Designing a nanobody against CEMIP

The surface this nanobody covered was formed by two short helices and their neighboring loops, with nonpolar side chains lying beside charged ones. It belonged to a domain of the human protein CEMIP (UniProt Q8WUJ3). All structures and effects here came from comparing computed models, and none was measured.

Target sequence: NDFAYIEVDGKKYPSSEDGIQVVVIDGNQGRVVSHTSFRNSILQGIPWQLFNYVATIPDNSIVLMASKGRYVSRGPWTRVLEKLGADRGLKLKEQMAFVGFKGSFRPIWVTLDTEDHKAKIFQVVPIPVVKKKKL

Starting nanobody: QVQLVESGGGLVQPGGSLRLSCAASGFTFSSYDMTWVRQAPGKGPEWIAYIYDSGDTMRDDSTKGRFTISRDNAKNTLYLQMTSLKPEDTALYYCARGFSEWSPFDYRGPGTQVTVSS

Structure prediction before any mutation:
């Protein structure tokens, strides 16, 4: 709900705006290297800002995403989830949480949870990668 | 080098139909998702339809089922079949490449005008 956040190794990354938030973790060292939010006005239409941001993420990165409030749950931006390992064609509900990976393979720990009132993922990812967020 | 050229727009009465085409060149069309976007005066861009390289489409009901996106990979052409047109559909319609590769470039055509008026 209003308390959407991503937590990595005890550190929380909150968001103040409705939309989606993204945390990027370097898969070699397990460090958070980026935390960014994309508000609904960016997610509508063709979200070039989001596409460009994801393009700059290095390979072998863990990408955490979580919804905040009422987010844009449809449209071309959702292709980003598929490119990071989500199954094609999944319907996003009122809330979502996602643990994805940018790289040449799809790890078994890639996970999307989407629910109408609360979505959460708790996961431990082996070294060199770190533990992911919870909503 | 990438070129997208839309055609098929024009003036149509309410309730009418149009088929828009988008001719693509300068890239391997069959390897890219494609999309249609419109922009009406005084409004921001509005996503209309999205089609994967496979021919599958994203689920969307923003046009309430009146518009159908399709592609012909042999002809490097993207289509938008529009039916039951309303005055609020009046806009510049353009095609764009979708998110098939991690590309930072915005490739879209100049658009074709659709005007729905009696």

Residues are numbered sequentially along each chain, without an antibody numbering scheme. At the start, the nanobody's first two binding loops, CDR1 and CDR2, met target residues including I46, P76, R79, E82 and R88, while CDR3 lay against the target's W48, F51 and K83. A script chose the swaps and made them on the best design so far, called the template.

Trial 1. One would expect the D106L variant to bind about as tightly as the template. In CDR3, the aspartate had rested against the target's W48, and leucine kept that contact while also reaching the target's I46. The pose shifted, bringing binder F99 to target V54 and binder P104 to target N52 and A55. The extra contact brought no clear benefit, and the swap was dropped.

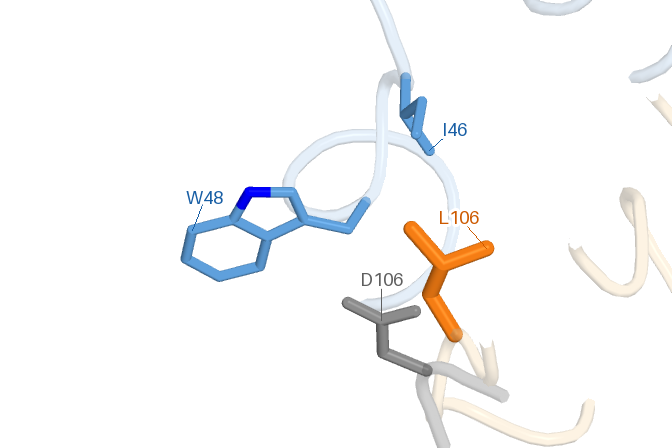
D106L beside target I46 and W48, with the old side chain in gray, the new one in orange and target residues in blue. Dashes in these pictures mark polar contacts in a single prediction; some don't hold up in repeat predictions, and the text doesn't count them.

Trial 2. Next came S31D+Y107H, and predicted affinity was maintained. Neither position 31 in CDR1 nor position 107 in CDR3 made a lasting contact with the target before or after, which probably explained the indifference. The template stayed as it was.

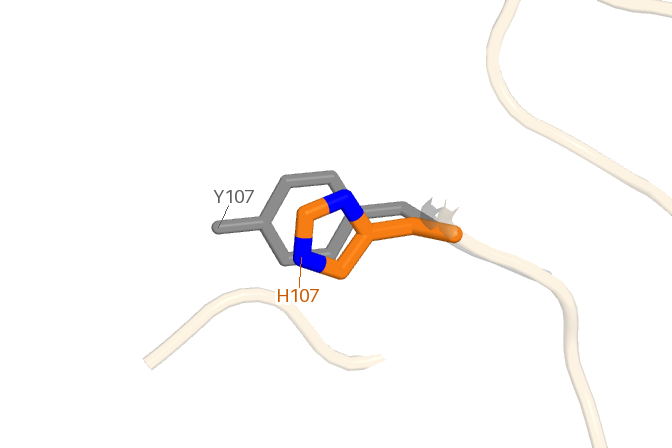
Y107H, with no target residue near enough to be drawn.

Trial 3. For binding to the target, F105H was predicted to be beneficial. This CDR3 phenylalanine had only grazed the target's W48, and the smaller, more polar histidine grazed both W48 and N52. Meanwhile, binder W102 lost its contacts with target V54, A55 and K83. These changes did not explain the gain, but the variant became the template.

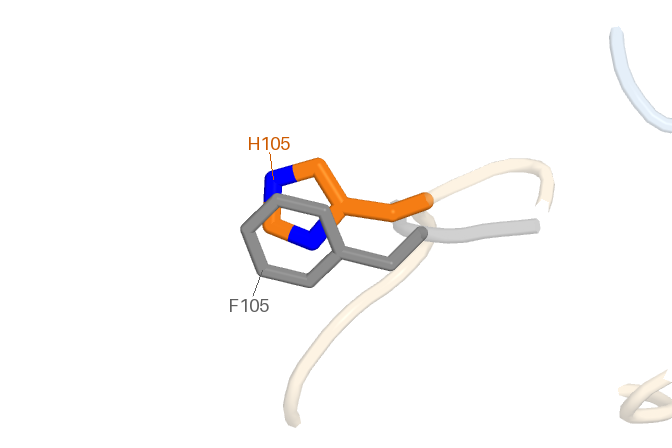
F105H, with no target residue close enough to show.

Trial 4. The computed effect of T35W+Y50L+A96V was strongly unfavorable for binding. Binder T35 had sat against target I46 and binder Y50 against target P76 and R79, while binder A96 had brushed target I46 and W48. The variant could not be placed reliably on the target. Larger side chains at 35 and 96 may have crowded the interface, or leucine may have been a poor substitute for the tyrosine ring, but no single swap could be blamed. All were discarded.

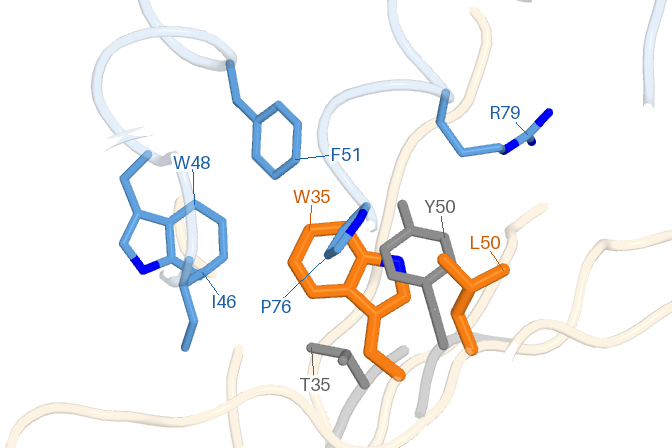
T35W+Y50L among target I46, W48, F51, P76 and R79.

Trial 5. Once S31D+S100P+H105F was introduced, the modelled interaction weakened sharply. In the template's CDR3, S100 had lightly touched target A55 and H105 had skimmed target W48 and N52, while S31 in CDR1 had no steady partner. No dependable pose emerged afterward. Proline restricts the backbone and removes its amide hydrogen, so it might have distorted the loop beside binder F99, though this trial alone could not separate the swaps. The template was retained.

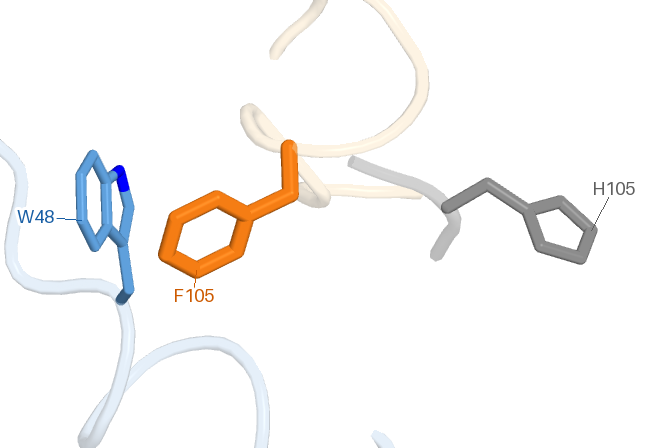
H105F near target W48, with the old binder laid onto the new pose.

Trial 6. The S31D+H105F variant's predicted affinity stayed roughly level with the template's, and it was not kept. The restored phenylalanine brushed target W48 and N52 as histidine had, binder D31 found no partner, and binder R59 lost a backbone hydrogen bond to target R74. This pointed to S100P as the damaging addition in trial 5. It also cast doubt on how much the histidine itself had contributed in trial 3.

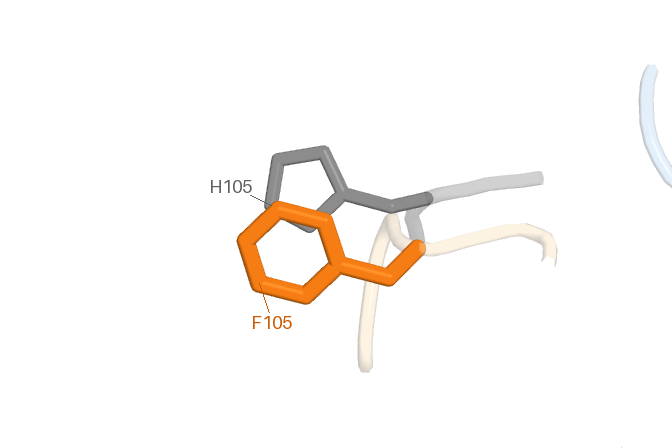
H105F, with no target residue within drawing range.

Trial 7. One would expect S31D+P104L+H105F to bind more weakly than the template, so it was set aside. It differed from trial 6 only by P104L in CDR3, making that swap the likely cause. Yet leucine lay against target N52 just as proline had, and binder S54 even gained a hydrogen bond to target R88. The contacts left the loss unexplained.

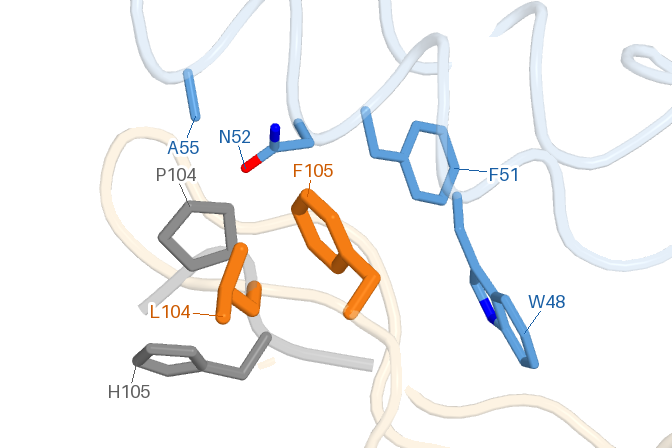
P104L+H105F beside target W48, F51, N52 and A55.

Trial 8. With S31D+Y32H+H105A, computed affinity was maintained. Both CDR1 positions remained without steady contacts, and even alanine at 105 still skimmed target W48 and N52, suggesting that a ring there was dispensable. The backbone hydrogen bond from binder R59 to target R74 again disappeared at no evident cost. The template did not change.

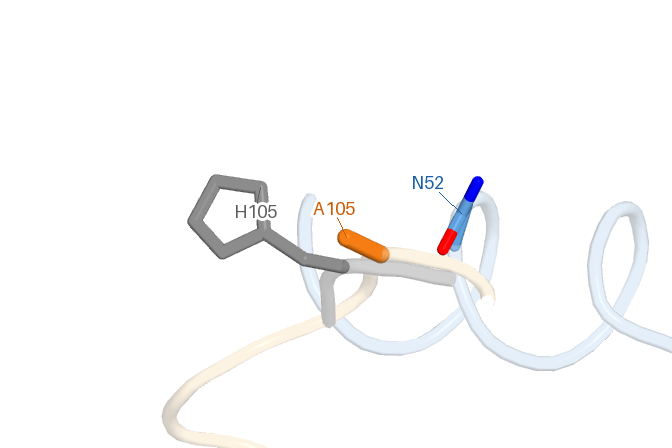
H105A near target N52.

Trial 9. For predicted binding, T35I+F99W+W102K+P104Y was slightly beneficial. In CDR1, isoleucine kept threonine's contact with target I46 and added target P76. In CDR3, W99 retained phenylalanine's contacts with target F51, V54, R79 and K83 and extended to A55 and V80. Binder Y104 covered target W48, F51 and N52, where proline had met only N52. Binder K102 grazed target A55, replacing a tryptophan with no steady partner, and binder R59 lost its bond to target R74. Larger nonpolar and aromatic surfaces plausibly suited these helices, though no swap could be credited alone. All four entered the template.

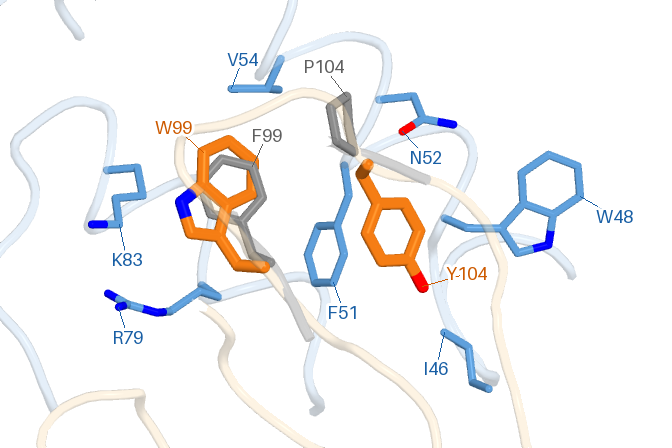
F99W+P104Y among target I46, W48, F51, N52, V54, R79 and K83.

Trial 10. The modelled effect of S31E was neutral for binding. Like serine, glutamate had no stable contact. Elsewhere, the binder's framework residues P45 and W47 gained contacts with target G45 and Q44, respectively, while binder I35, E101 and Y104 lost theirs with target I46, K83 and W48. These rearrangements gave no net advantage, and the swap was left behind.

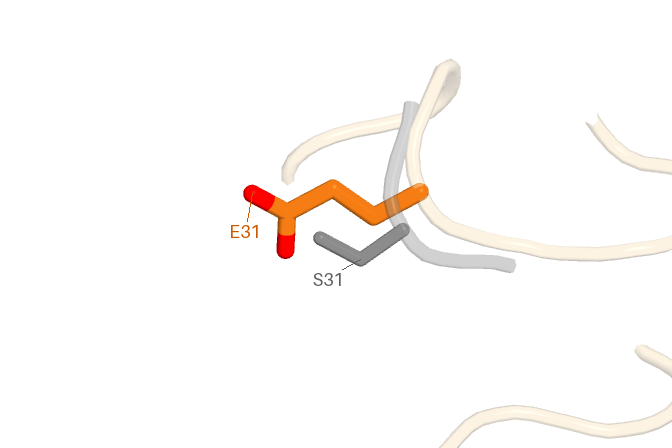
S31E, with no target residue near enough to appear.

Trial 11. Once I35Q+Y52D was introduced, the predicted interaction weakened greatly. Binder I35 had touched the nonpolar I46 and P76 of the target. In CDR2, Y52 had lain against target R79, E82 and R88 and hydrogen-bonded to E82. The variant had no trustworthy pose. Aspartate might seem a match for the arginines, but it removed a broad ring and may have put negative charge near target E82, while glutamine brought a polar amide to a greasy spot. Either could have done the harm, and both were rejected.

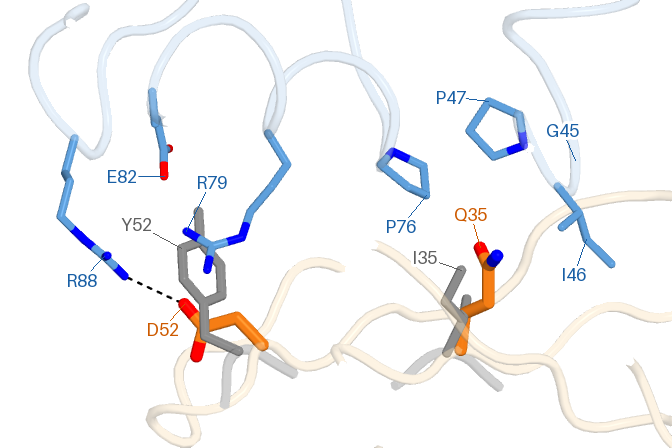
I35Q+Y52D among target G45, I46, P47, P76, R79, E82 and R88.

Trial 12. The M58Y+R59L variant's computed affinity stayed about level with the template's. In CDR2, methionine had covered target G75 and P76, whereas tyrosine met R74 and G75 and hydrogen-bonded to the G75 backbone. Binder L59 regained the backbone bond to target R74, which evidently did not require arginine. Framework contacts grew, but binder I35 and E101 parted from target I46 and K83. Gains and losses may have cancelled, and neither swap was kept.

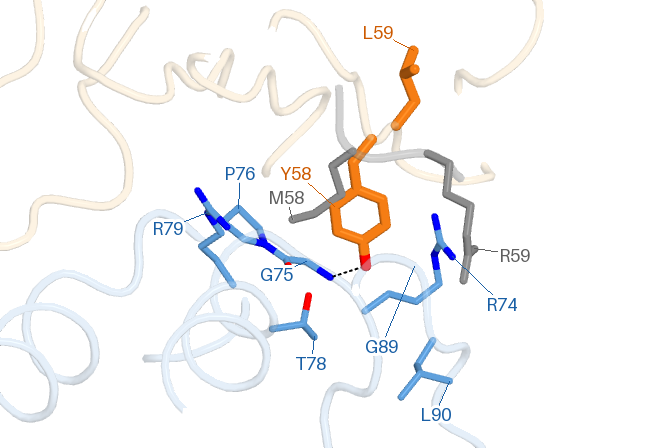
M58Y+R59L near target residues including R74, G75, P76 and R79.

Trial 13. One would expect S31D+Y32H+D53E to bind about as tightly as the template, which remained in place. The CDR1 pair again made no steady contact. In CDR2, D53 had only grazed target R79, and the longer glutamate formed a salt bridge with it, while binder E101 and Y104 lost contact with target K83 and W48. Those losses, or the cost of drawing charges out of water, may have offset the new bridge.

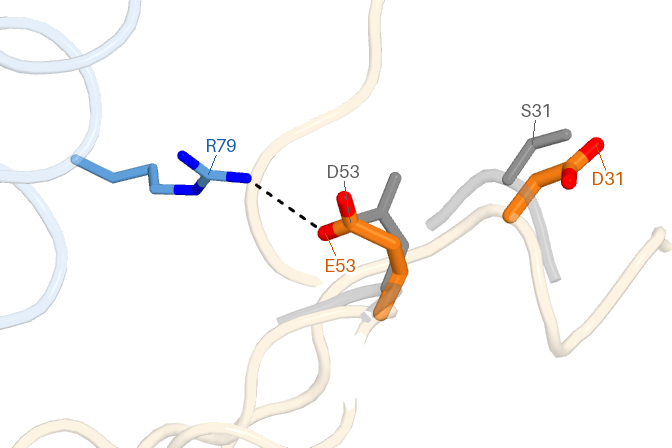
S31D+D53E, shown with target R79.

Trial 14. With S31D+Y32H+S103G, predicted affinity held steady. None of these positions, including 103 in CDR3, engaged the target consistently before or after. Binder W47 and R59 gained backbone hydrogen bonds to target Q44 and R74, while binder I35, Y50 and E101 lost contacts with target I46, R79 and K83. The exchange appeared even, and the swaps were not adopted.

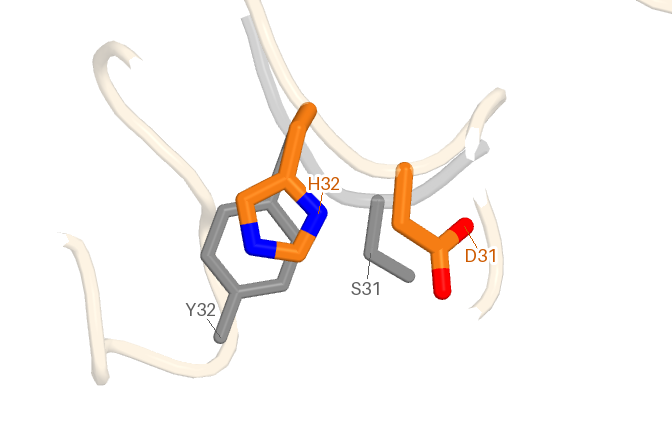
S31D+Y32H, with no target residue close enough to be drawn.

Trial 15. For binding to the target, S31D+Y32H+Y104W was predicted to be slightly beneficial, and all three swaps were kept. Tryptophan retained only target N52 from tyrosine's contacts, and binder I35 left target I46. However, the target's W48 gained a backbone hydrogen bond with binder R97 and a contact with binder R108. The CDR1 pair still had no steady partners and had appeared in several neutral variants. Y104W was therefore the likeliest contributor, perhaps by resettling CDR3, although it was never tested alone.

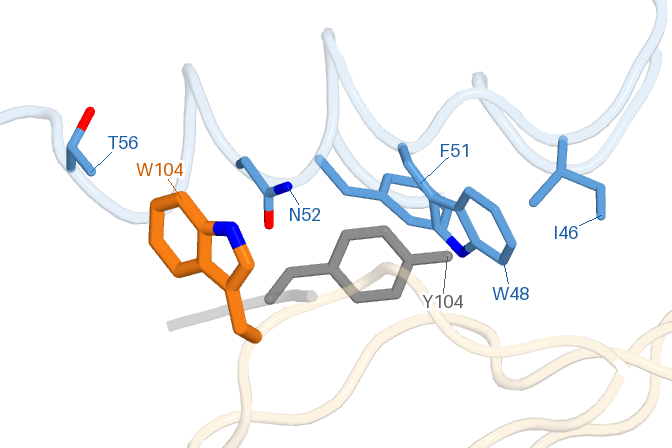
Y104W beside target I46, W48, F51, N52 and T56.

That variant was the best overall, carrying S31D+Y32H+T35I+F99W+W102K+P104W+F105H. Its predicted binding was far better than the starting nanobody's, and its interface was modelled with moderate confidence.

Final nanobody: QVQLVESGGGLVQPGGSLRLSCAASGFTFSDHDMIWVRQAPGKGPEWIAYIYDSGDTMRDDSTKGRFTISRDNAKNTLYLQMTSLKPEDTALYYCARGWSEKSWHDYRGPGTQVTVSS

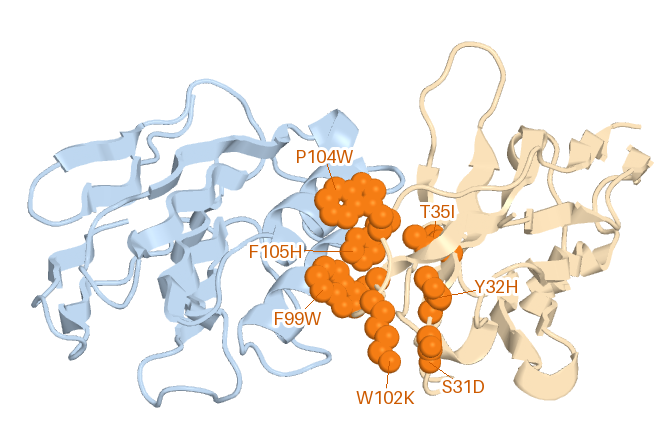
The final complex, with the target in pale blue, the binder in pale orange and side chains that differ from the start as orange spheres.

The predictions favored a binder that met this target with aromatic rings flanked by acidic side chains. Binder W99 spanned both helices, from target F51, V54 and A55 to R79 and K83. Binder Y50 and Y52 covered target P76, R79, E82 and R88, while the binder's nonpolar I35, V37 and W47 covered target I46, G75 and P76. Around them, binder D33, D56, D60 and E101 paired with target R79, R88, R74 and K83, respectively. Binder A96, R97, D106 and R108 gathered around target W48, and the best designs placed an aromatic residue at 104 beside target N52.

The predictions disfavored proline at binder position 100 and leucine at 104, along with the combinations that removed Y50 or Y52 while putting tryptophan or glutamine at 35. Extra contacts from binder positions 53, 58 and 106 brought no clear gain in predicted affinity.